The target is a HEPN domain-containing protein from Euryarchaeota.

Target sequence: MFADAISEAYYAMFHAAKSLLALKDIYPKTHTGVVVQFGLQFVNEGLIEELYAKSFAKAQTKREIADYDIYYEPSKEEAESIVEDAERFLVRIKKAIDEMPKSRI

Starting nanobody, numbered sequentially along the chain: QVQLVESGGGLVRTGGSLRLSCAASGSTFRVYMVKWYRQAPGLQREWIATILVRGPIYYASSVEGRFTGSRENEETVYLYLNNLEPEDTAVYYCEVVYETDGDPYWGQGTQVTVSS

All structures and binding effects here come from computation, not measurement.

## Histidine at 102

The binder's Gly102, in CDR3, grazes the target's Thr30, Thr32 and Gly33. How does p.Gly102His stack up against its parent, the starting design, on predicted binding?

Far behind. The candidate has no reliable docked position. Glycine has no side chain, and this spot probably lacks room for a ring.

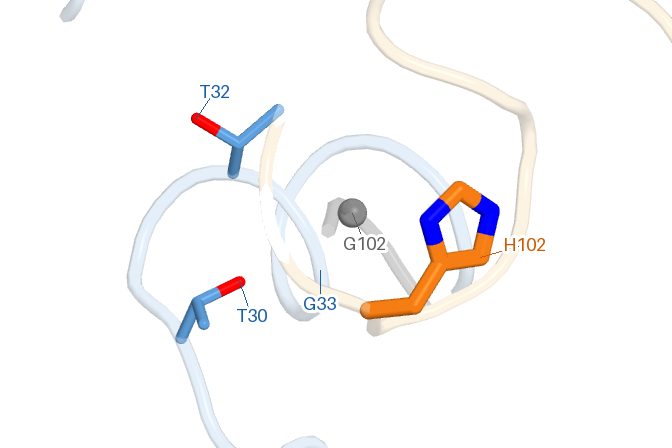
The p.Gly102His candidate laid onto the parent's pose near Thr30, Thr32 and Gly33, with the old residue in gray, the new in orange and the target in blue. Each close-up shows one of several predicted models, with close polar atoms joined by dashes; the discussion ignores those that don't recur across predictions.

## Lysine at 33

Met33, in CDR1, just brushes the target's Thr32. Is the binder predicted to bind better with p.Met33Lys?

Yes, and this candidate becomes the parent. Lys33 forms a salt bridge with the target's Glu64, which already pairs with the binder's Lys35. Lysine keeps methionine's long, flexible shape and adds a positive charge, which likely suits this acidic neighbor.

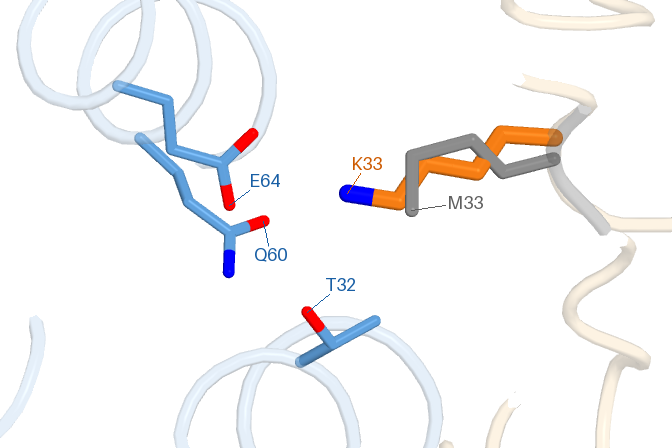
The p.Met33Lys change beside the target's Thr32, Gln60 and Glu64.

## Isoleucine at 31

Val31, also in CDR1, has no lasting contact with the target. Which way does p.Val31Ile shift predicted affinity?

Neither way, so valine stays. Isoleucine makes no lasting contact either, and its extra carbon seems to have nothing to reach.

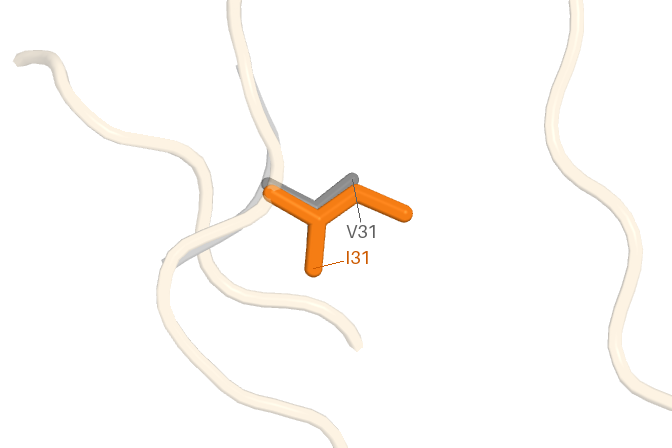
The p.Val31Ile change, with no target residue near enough to draw.

## Phenylalanine at 52

In CDR2, Leu52 lightly touches Ala57 and Thr61 on a target helix. How does p.Leu52Phe compare with the parent on modelled binding?

It comes out ahead and is carried forward. Phe52 rests against both residues, and its broad ring probably covers their methyl groups better than leucine can. The gain comes even though the binder's Lys33 loses its salt bridge to Glu64.

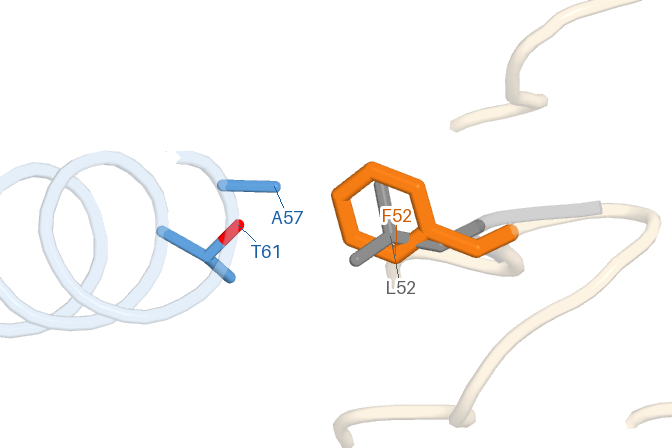
The p.Leu52Phe change beside the target's Ala57 and Thr61.

## Histidine at 97

Val97, in CDR3, makes slight contact with the target's Thr32. Should we expect better binding with p.Val97His?

No, predicted binding is worse. His97 still only skims Thr32. The binder's Tyr32 and Asp101 gain packing against the target's Thr32 and Pro28, respectively, but Phe52 comes off Ala57 and Thr100 loses its backbone hydrogen bond to Gln37. The larger, more polar ring may nudge the binder out of place.

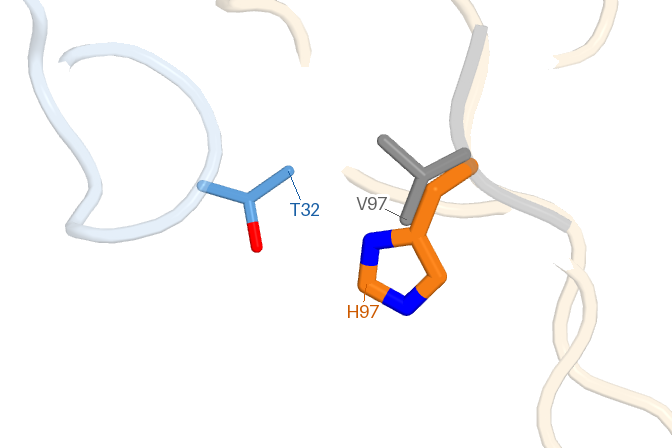
The p.Val97His change beside the target's Thr32.

## Aspartate at 98

The binder's Tyr98, in CDR3, only brushes the target's Val36. In which direction does p.Tyr98Asp move computed affinity?

Downward. Asp98 brushes Val36 too, and the binder's Tyr32 even gains packing on the target's Thr32, so the contacts don't explain the drop. The ring may help shape the loop in a way that a small, charged side chain cannot.

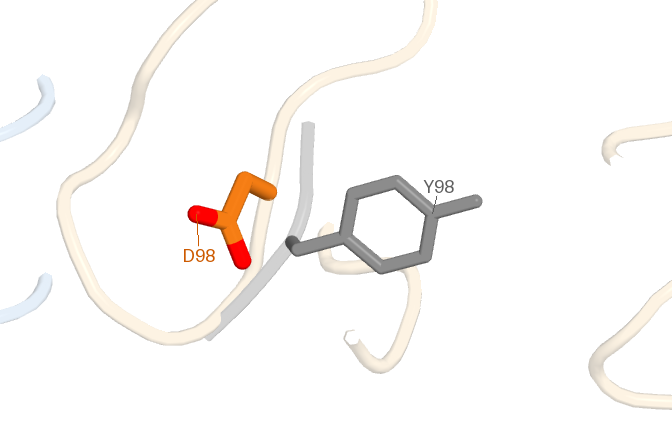
The p.Tyr98Asp change, with no target residue close enough to show.

## Phenylalanine at 102

The binder's Gly102 still lies lightly against the target's Thr30, Thr32 and Gly33. Where does p.Gly102Phe stand against the parent on predicted binding?

Far behind. Phe102 finds no stable contact. The binder's Tyr32, Glu99 and Asp101 pick up packing, but Phe52 leaves the target's Thr61, Tyr58 leaves Ile65, and Ser61 loses a hydrogen bond to Asp69. Such scattered effects suggest that the ring shifts the whole binder.

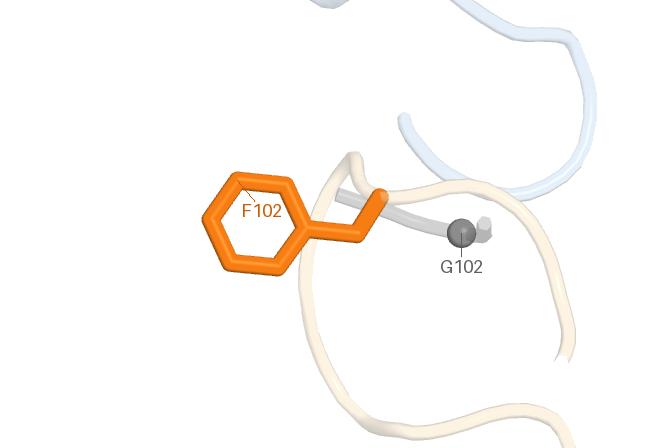
The p.Gly102Phe change, with the old binder laid onto the new pose and no target residue in drawing range.

## Phenylalanine at 98

The binder's Tyr98 has just its glancing contact with the target's Val36. Does p.Tyr98Phe improve modelled binding?

Yes, and the candidate is the new parent. Phe98 touches Val36 just as lightly, so the contacts offer no explanation. Taken with the aspartate result, this suggests that the position prefers a nonpolar ring, perhaps because the hydroxyl has no good partner.

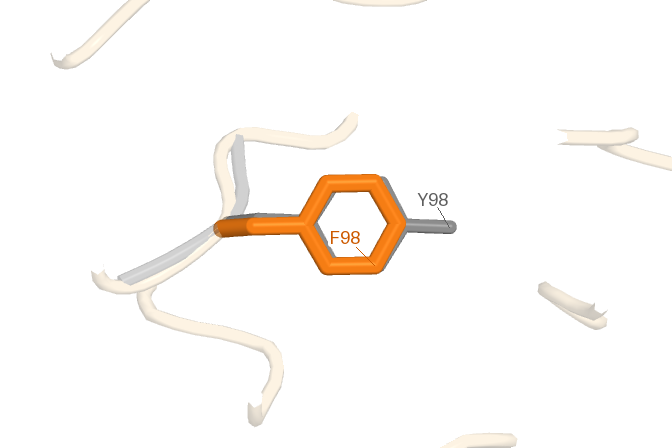
The p.Tyr98Phe change, with no target residue near enough to appear.

## Leucine at 102

In this parent, Gly102 skims the target's Val36 as well as Thr30, Thr32 and Gly33. What does p.Gly102Leu do to predicted affinity?

It lowers it sharply. Leu102 holds no contact, and although the binder's Asp101 settles against the target's Pro28, Thr100 loses its hydrogen bond to Gln37. Histidine, phenylalanine and leucine all fare badly, so the loop probably needs glycine's small size or its unusual backbone freedom.

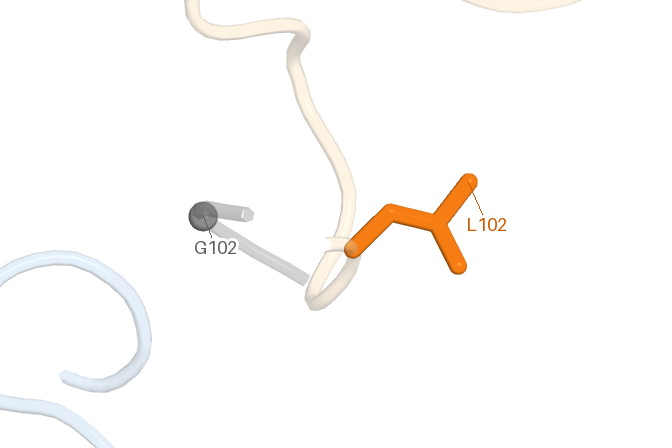
The p.Gly102Leu change, with the old binder laid onto the new pose and no target residue close enough to draw.

## Threonine at 103

Asp103, in CDR3, grazes the target's Thr30. How does p.Asp103Thr fare against the parent on computed binding?

Roughly level, and the parent is kept. Thr103 makes no persistent contact, which suggests that neither the light touch nor the negative charge contributes much.

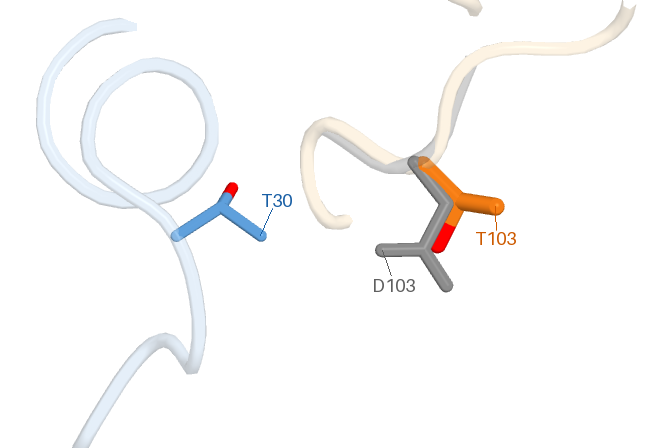
The p.Asp103Thr change near the target's Thr30.

## Tyrosine at 33

The binder's Lys33 now sits loosely against the target's Thr32, Gln60 and Glu64. Is p.Lys33Tyr predicted to bind better?

No, much worse. Tyr33 does pack against Thr32, but it puts a bulky, neutral ring in place of a flexible, positive chain. Lysine's charge may matter near Glu64 even without a steady salt bridge.

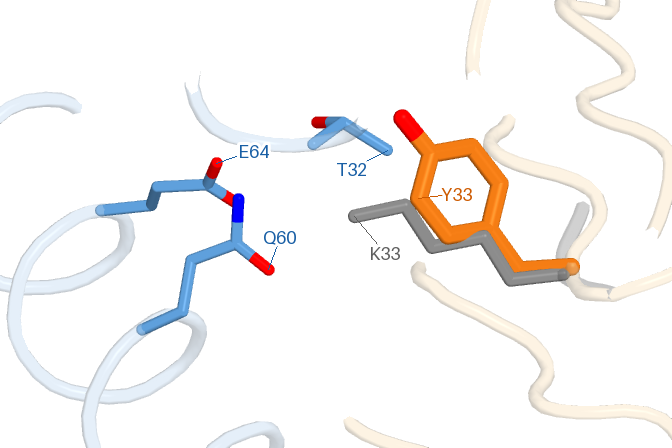
The p.Lys33Tyr change beside the target's Thr32, Gln60 and Glu64.

## Asparagine at 32

The binder's Tyr32, in CDR1, leans on the target's Val36. Which way does expected affinity move with p.Tyr32Asn?

Steeply downward. Asn32 hardly reaches Val36. A short, polar amide is likely a poor substitute for an aromatic ring over this hydrophobic side chain.

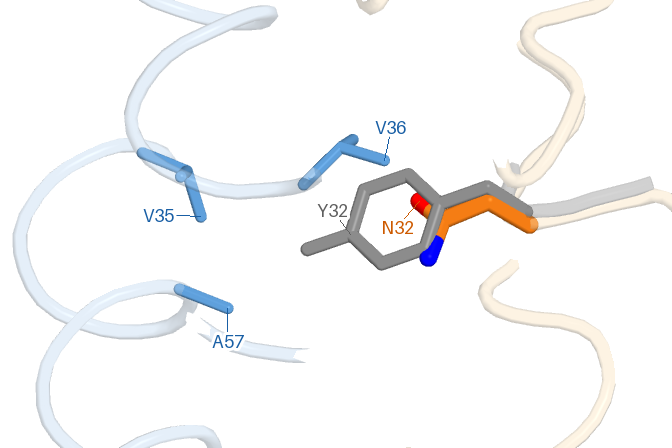
The p.Tyr32Asn change near the target's Val35, Val36 and Ala57.

## Serine at 100

Thr100, in CDR3, hydrogen-bonds through its backbone to the target's Gln37. How does p.Thr100Ser stack up against the parent on predicted binding?

About even, so threonine stays. Ser100 keeps the same bond, and threonine's extra methyl group appears to add little.

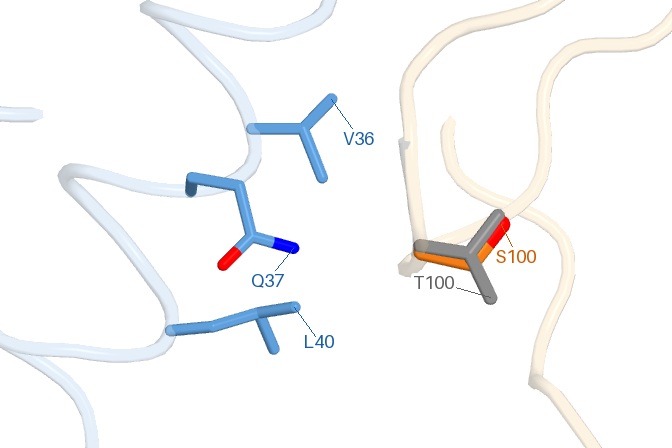
The p.Thr100Ser change beside the target's Val36, Gln37 and Leu40.

## Alanine at 33

The binder's Lys33 remains in light contact with the target's Thr32, Gln60 and Glu64. Does modelled binding improve with p.Lys33Ala?

No, it is far worse. Ala33 has no steady contact, and the binder's Phe52 and Tyr58 lose their packing on Thr61 and Ile65, respectively. Since lysine beats methionine, tyrosine and alanine, reach combined with positive charge is probably what counts.

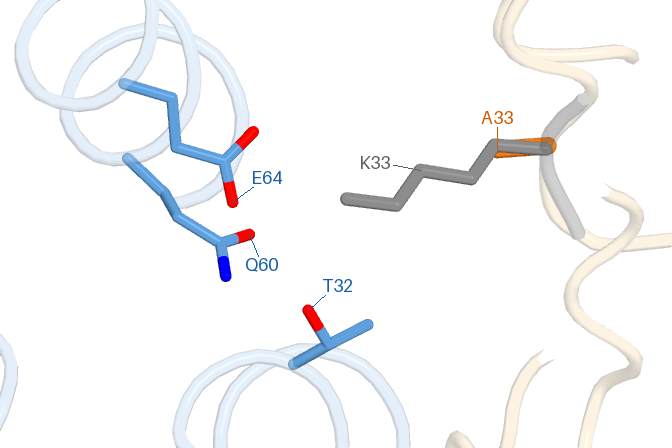
The p.Lys33Ala change near the target's Thr32, Gln60 and Glu64.

## Glutamate at 100

The binder's Thr100 holds its backbone hydrogen bond to the target's Gln37. In which direction does p.Thr100Glu shift predicted affinity?

Downward. Glu100 lies against the target's Leu40, and the bond to Gln37 is gone. The longer, charged side chain may pull the backbone out of position, whereas small threonine and serine both let it bond.

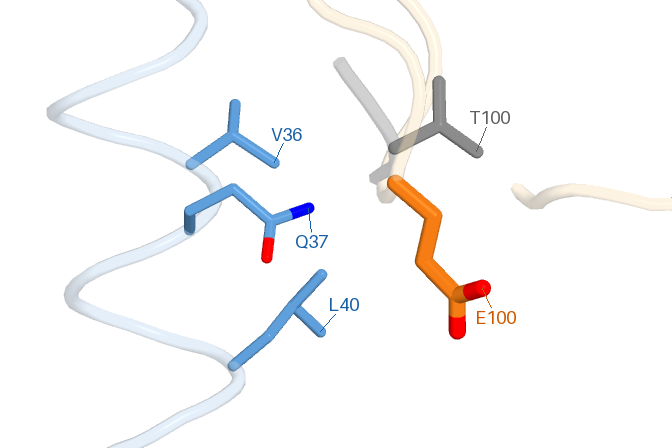
The p.Thr100Glu change beside the target's Val36, Gln37 and Leu40.

## Glutamate at 52

The binder's Phe52 covers the target's Ala57 and Thr61. How does p.Phe52Glu compare with the parent on computed binding?

It falls behind. Glu52 hydrogen-bonds to Thr61, and the binder's Lys33 regains its salt bridge with Glu64, but the ring's packing is lost. This patch seems to reward nonpolar coverage more than added polar bonds.

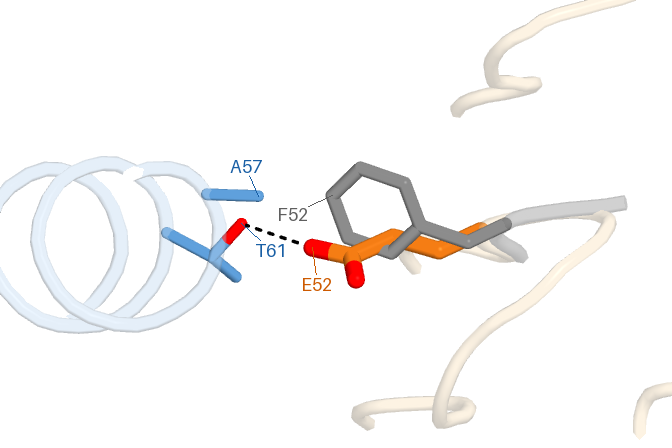
The p.Phe52Glu change beside the target's Ala57 and Thr61.

## Tryptophan at 32

The binder's Tyr32 rests on the target's Val36. Is binding predicted to improve with p.Tyr32Trp?

No, it is about the same, and tyrosine stays. Trp32 spreads across the target's Thr32, Val35 and Val36, yet the wider contact brings no clear gain. An aromatic ring seems to matter here, and tyrosine's is apparently large enough.

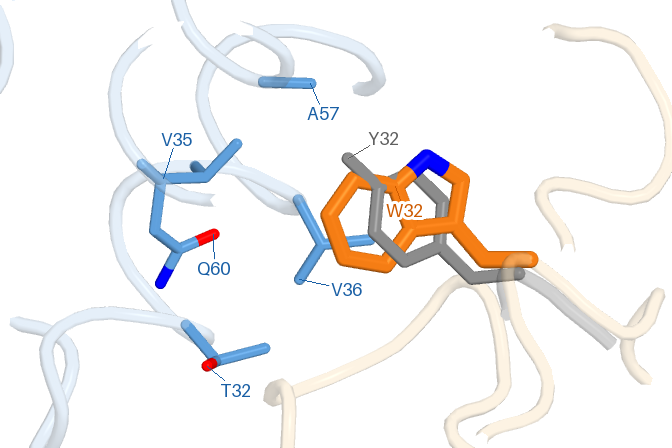
The p.Tyr32Trp change among the target's Thr32, Val35, Val36, Ala57 and Gln60.

## What the target wants

The best design is p.Met33Lys + p.Leu52Phe + p.Tyr98Phe. It is predicted to bind far better than the starting nanobody, with a confidently modelled interface.

Final sequence: QVQLVESGGGLVRTGGSLRLSCAASGSTFRVYKVKWYRQAPGLQREWIATIFVRGPIYYASSVEGRFTGSRENEETVYLYLNNLEPEDTAVYYCEVVFETDGDPYWGQGTQVTVSS

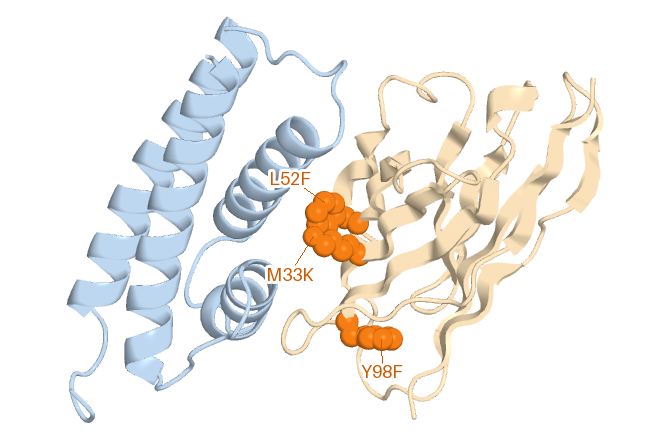
The final complex, with the target in pale blue, the binder in pale orange and the changed side chains as orange spheres.

Much of the modelled interface rests on binder residues that no candidate changes. Lys35 pairs with the target's Glu64 and, like Tyr37, hydrogen-bonds to Tyr68. Trp47 packs against Ile65 and Tyr68, Tyr58 lies along Thr61, Lys62 and Ile65, and Ser61 hydrogen-bonds to Asp69.

Around that core, the predictions favor aromatic rings on the target's nonpolar patches: phenylalanine at binder position 52 over Ala57 and Thr61, and tyrosine or tryptophan at 32 over Val36. They favor lysine at 33, near Glu64. In CDR3 they prefer valine at 97 against the target's Thr32, phenylalanine at 98, a small threonine or serine at 100 whose backbone can bond to Gln37, and glycine at 102. Positions 31 and 103 tolerate the changes tried.

The predictions argue against bulk at 102, histidine at 97, losing lysine at 33, asparagine at 32, and acidic side chains at 52, 98 or 100. A new contact is not enough on its own, since several candidates gain one and still lose predicted affinity.